# Designing a minibinder against an ArsR/SmtB family metalloregulator

Our target is a metalloregulator ArsR/SmtB family transcription factor from the Terrabacteria group.

Target sequence: MAVEESAPDLLTVFKALADESRLKIIGLLATRERSVDELATSLKLKPPTVSHHLATLKENGLVTMRTSGTTHVYRFRPEALRELNRRLAPEKLAIPDDEQGDDWERKVLADFSEEGRLKAIPVNERKRLAVIKWFARKFEPGRRYPELEVNAIVAEFVNDFASVRRYLVDYRFMERRNSVYWRTDTAE

Starting binder: SMTIEEFIKQFSKVPRNFSPYVLRDLLLIITKYSIKLGKLDDKLEEVLTKPLLEVEEEIKKEEENN

Every structure and outcome here is a computed prediction, and none has been tested experimentally.

## 1. F7->N/D25->A

Let's begin in the binder's first two helices. F7 rests against the target's F14, L17, A18 and L23, while D25 touches target L81 and makes a backbone hydrogen bond to N85.

So, F7->N/D25->A versus our baseline, the starting design: the mutant is predicted to bind far more weakly. The model cannot place it reliably. A small, polar asparagine probably suits that greasy patch poorly, though the alanine may share the blame.

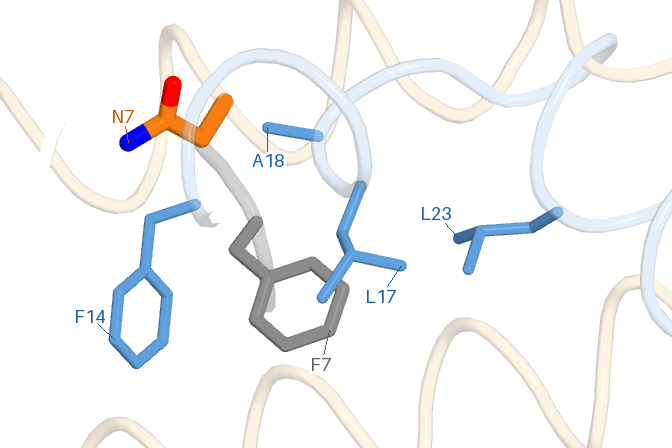
F7->N, overlaid on the baseline's pose near target F14, L17, A18 and L23, with the old side chain gray, the new one orange and target residues blue. Each close-up shows one of several predicted models, with close polar atoms joined by dashes; the discussion ignores those that don't recur across predictions.

## 2. Q10->K/E45->F

The binder's Q10 lies against target D19 and E20 and hydrogen-bonds to the E20 backbone. E45, in the third helix, touches target L148.

Predicted binding by Q10->K/E45->F trails that of the baseline, and no dependable pose emerges. Lysine beside acids and phenylalanine beside leucine both sound reasonable. Perhaps glutamine's hydrogen bond matters more, but we cannot separate the two mutations.

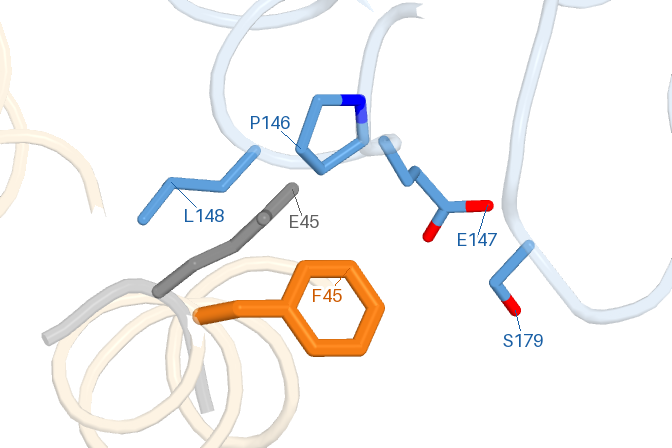
E45->F beside target P146, E147, L148 and S179.

## 3. T31->I

Now a single mutation in the binder's second helix, where T31 touches target L148.

The target is predicted to associate more readily with T31->I, which becomes our baseline. The partner is still L148. Exchanging a hydroxyl for more hydrocarbon probably gives that leucine a better surface to lean on.

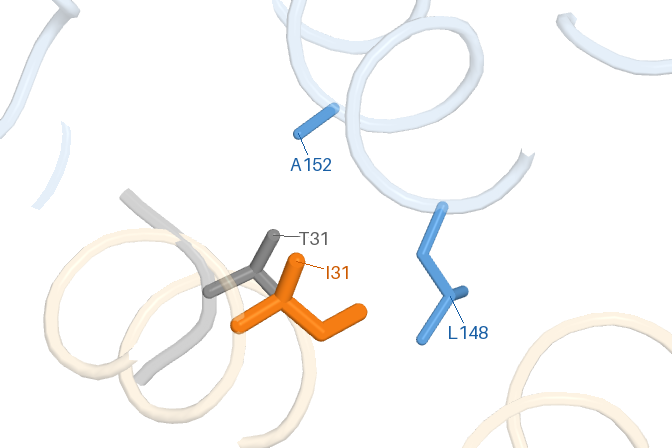
T31->I with target L148 and A152.

## 4. D25->Q/L53->V

We return to binder D25, with its L81 contact and backbone bond to N85 on the target. It changes together with L53, which meets target F161.

Relative to the baseline, D25->Q/L53->V is likely very detrimental to binding. Q25 actually adds a contact with target R82 and another hydrogen bond to N85. But the shorter V53 has no stable partner, binder T3 loses target F14, and binder I29 and Y33 lose target L88. The lost nonpolar packing seems to outweigh the polar gains.

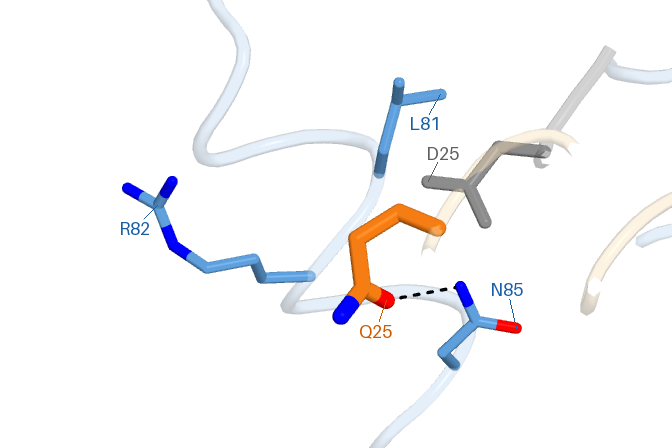
D25->Q with target L81, R82 and N85.

## 5. E6->A/E63->Q

These two glutamates sit near opposite ends of the binder. E6 just grazes target A18, and E63 hydrogen-bonds to target N159.

The verdict on E6->A/E63->Q: likely a looser binder than the baseline. A6 makes no lasting contact, and Q63 only brushes N159. Losing that hydrogen bond may be the cost, since a neutral amide is a weaker acceptor than a carboxylate.

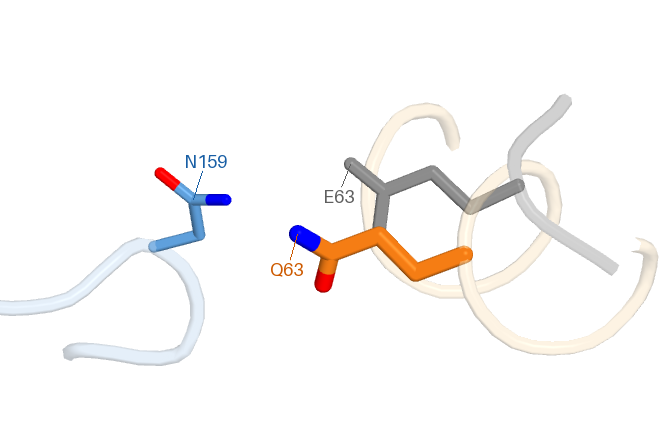
E63->Q beside target N159.

## 6. F7->G/I29->G

Binder F7 covers target F14, L17, A18 and L23. Binder I29 meets target F14, L81, L84 and L88, with a backbone hydrogen bond to N85.

The complex with F7->G/I29->G is likely far looser than with the baseline, and its arrangement is uncertain. Glycine removes both hydrophobic side chains and tends to destabilize helices, so either effect could be at work.

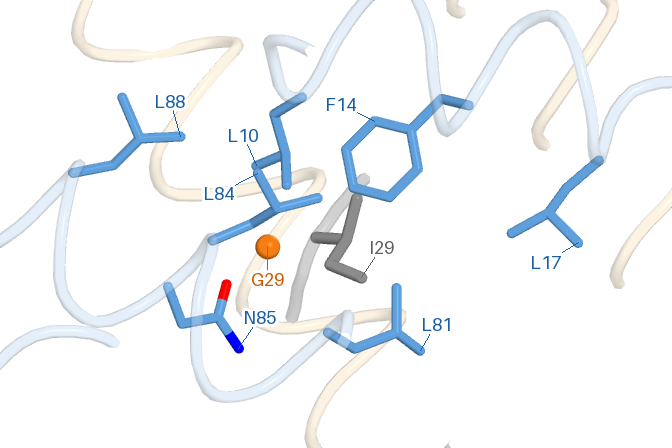
I29->G amid target L10, F14, L17, L81, L84, N85 and L88.

## 7. E56->I

In the binder's third helix, E56 lies against target D160 and F161, putting two negative charges close together.

So, E56->I versus the baseline: the mutant is predicted to bind more tightly, and we carry it forward. I56 touches target N159 and F161. It probably helps by removing the repulsion and offering the aromatic ring a nonpolar neighbor. Notice that the gain comes even though binder K60 loses a salt bridge to target D160.

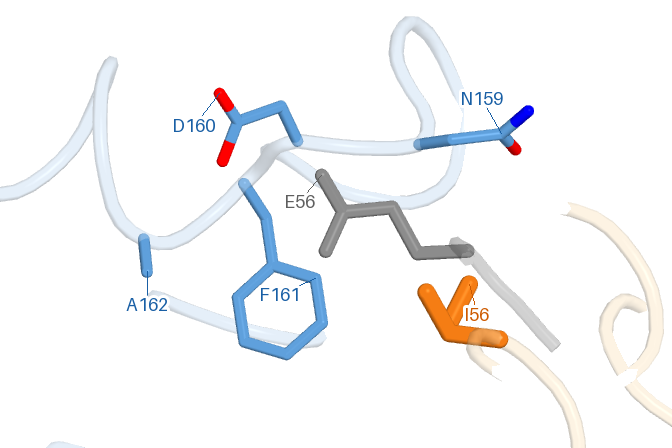
E56->I with target N159, D160, F161 and A162.

## 8. Q10->L/Y33->K

Here binder Q10 contacts target A18, D19 and E20, including its bond to the E20 backbone. Binder Y33 sits against target L10, F14 and L88.

Predicted binding by Q10->L/Y33->K falls far behind the baseline, with no trustworthy pose. Leucine's side chain cannot hydrogen-bond, and lysine brings a charge to a hydrophobic patch. Either mismatch could explain the result.

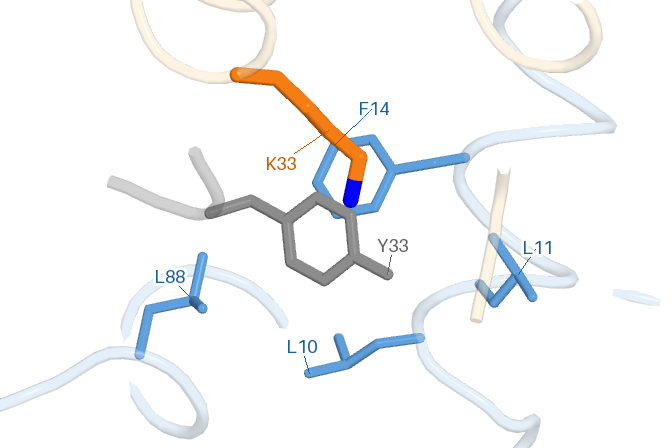
Y33->K, overlaid on the baseline's pose near target L10, L11, F14 and L88.

## 9. T49->V

The binder's T49, in the third helix, makes only glancing contact with target L148.

The target is predicted to associate far less readily with T49->V than with the baseline. The model finds no convincing placement, and so slight a contact does not explain why. Evidently, what helps at position 31 is no general rule for threonines near L148.

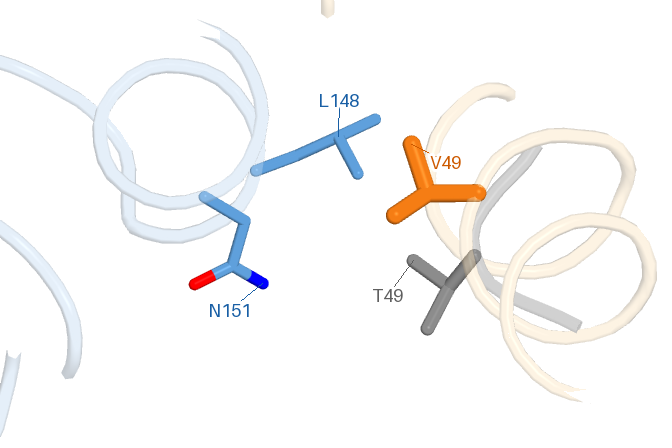
T49->V, overlaid on the baseline's pose near target L148 and N151.

## 10. S19->F/I29->W

Binder S19, in the loop after the first helix, touches target G27 and hydrogen-bonds to its backbone. Binder I29 nestles among target F14, L81, L84 and N85.

Compared with the baseline, S19->F/I29->W is likely to harm binding severely. We get no reliable pose. Phenylalanine gives up serine's hydroxyl, and tryptophan may be too bulky for the space that isoleucine fills.

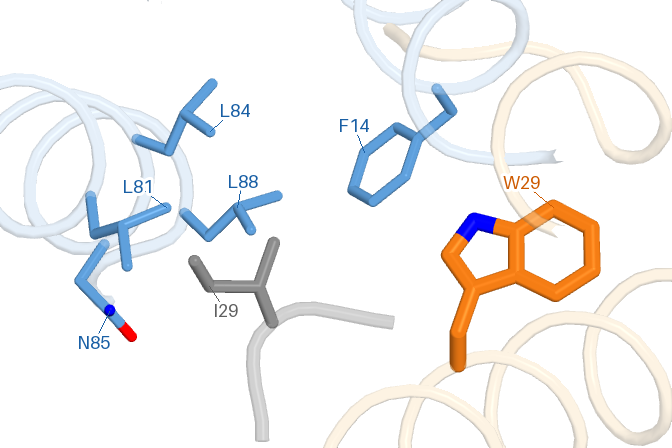
I29->W, overlaid on the baseline's pose among target F14, L81, L84, N85 and L88.

## 11. L26->F/L52->D

Next come two binder leucines: L26 against target L17 and L81, and L52 against target F161.

Our reading of L26->F/L52->D: likely much looser than the baseline. Its position on the target is unresolved. The larger ring may crowd its neighbors, while aspartate puts a negative charge beside F161 and the acidic D160.

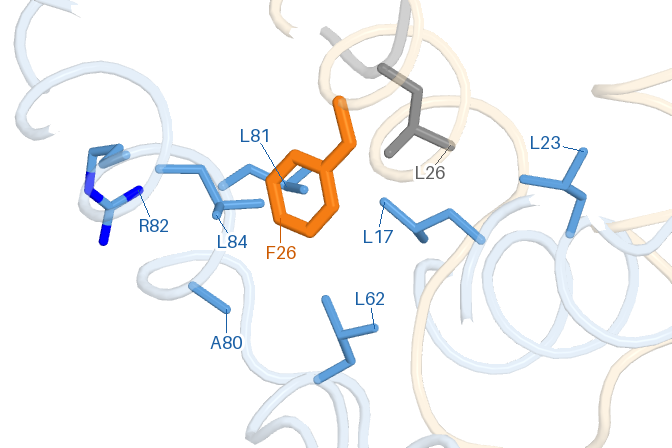
L26->F, overlaid on the baseline's pose near target L17, L23, L62, A80, L81, R82 and L84.

## 12. T3->V/L28->I

Binder T3 touches target L11, F14 and K15. Binder L28 touches target A152, A155 and E156.

The complex with T3->V/L28->I is likely tighter than with the baseline, so we keep both mutations. Each position retains its partners, and binder K36 now reaches target L10. Valine plausibly suits the nonpolar L11 and F14 better than threonine does, but isoleucine's different shape could also contribute.

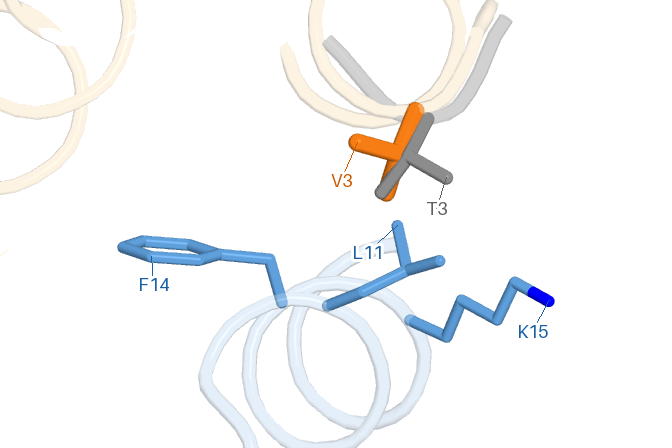
T3->V with target L11, F14 and K15.

## 13. S19->N/I30->V

Back to binder S19 and its hydrogen bond to the backbone of target G27. This time it changes along with I30, which touches target F14.

So, S19->N/I30->V versus the baseline: tighter predicted binding, and a new baseline. N19 preserves the G27 contact and hydrogen bond, and V30 stays on F14. Binder V22 also gains target I26 and F76. The pair may let the second helix settle more snugly.

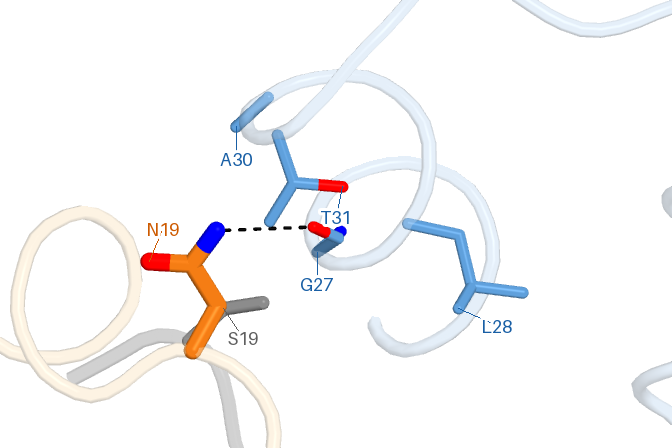
S19->N with target G27, L28, A30 and T31.

## 14. F7->H/E45->Q

In this baseline, binder F7 contacts target L17, A18 and L23, and binder E45 contacts target L148.

Predicted binding by F7->H/E45->Q lags far behind the baseline. Q45 keeps L148, but H7 leaves L17 and L23 and sits against target K15 and A18. The first helix appears to shift: binder I8 and F11 pick up target F14, F11 also reaches L17, and binder V3 loses target L11, F14 and K15. Histidine is probably too polar here, which fits the asparagine and glycine results, although none tests position 7 alone.

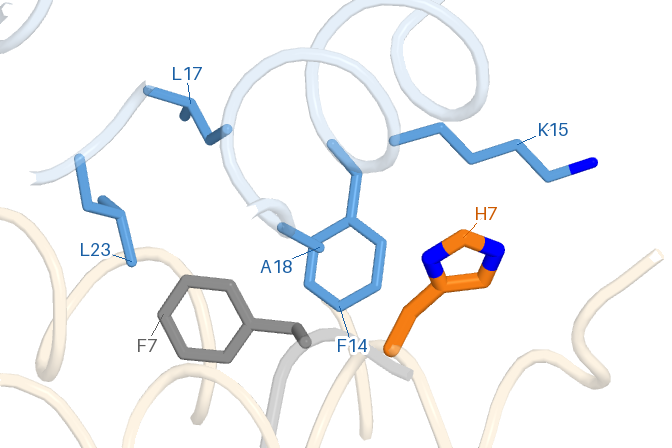
F7->H with target F14, K15, L17, A18 and L23.

## 15. F18->L/I35->A

The binder's loop residue F18 rests on target K24, G27 and L28. I35, in the second helix, touches target E149.

The target is predicted to associate more readily with F18->L/I35->A than with the baseline, and we keep the pair. Both smaller side chains hold their partners. Binder N19 switches its hydrogen bond from target G27 to target T31, binder L40 moves from target L148 to E149, and binder L53 loses target F161. Less bulk may allow a better fit, though we cannot credit either mutation alone.

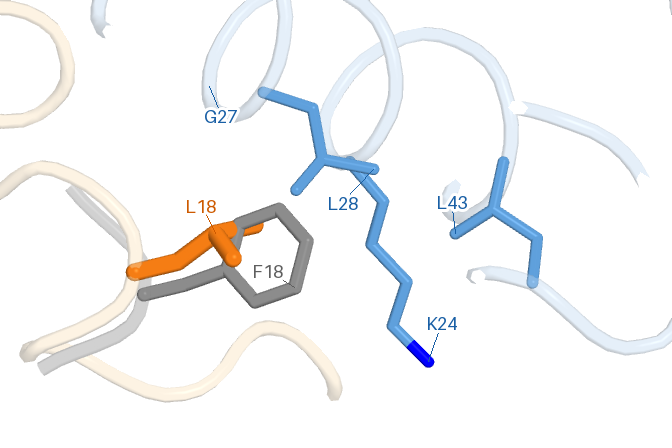
F18->L with target K24, G27, L28 and L43.

## What this target wants

The best design overall carries T3->V/F18->L/S19->N/L28->I/I30->V/T31->I/I35->A/E56->I. It is predicted to bind far better than the start, with a confidently modelled interface.

Final binder: SMVIEEFIKQFSKVPRNLNPYVLRDLLIIVIKYSAKLGKLDDKLEEVLTKPLLEVIEEIKKEEENN

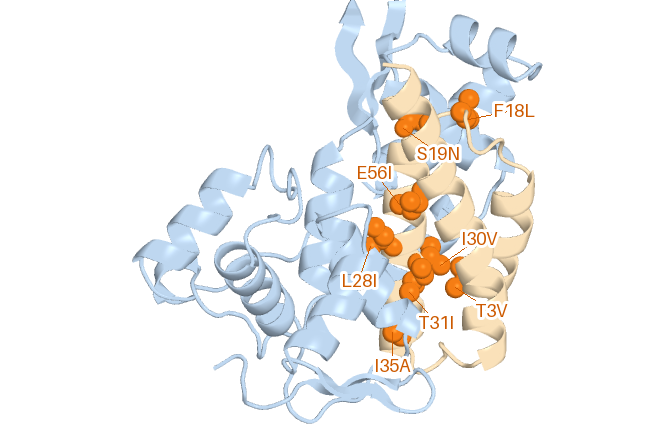
The whole final complex, with the target pale blue, the binder pale orange and side chains that differ from the start as orange spheres.

The predictions favor hydrophobic side chains of well-matched size. The binder's V3, F7, F11, L26, I29, V30 and Y33 cover the target surface formed by L11, F14, L17, L23, L81, L84 and L88. On a second patch, binder I28 and I31 meet target L148, A152 and A155, while binder L52 and I56 sit by target F161 and N159. The isoleucines at 31 and 56 have the clearest support, since each was tested alone.

Around that core, the modelled interface uses specific polar contacts: binder Q10 to the target's E20 backbone, a small hydrogen-bonding residue at binder position 19 beside target G27 and T31, and binder K32 to target E156.

Finally, the predictions argue against an acid at binder position 56 and valine at 49. With less certainty, because these mutations came in pairs, they also disfavor polar residues or glycine at 7, glycine or tryptophan at 29, phenylalanine at 19 or 26, charges at 33 or 52, and replacing Q10, D25 or E45.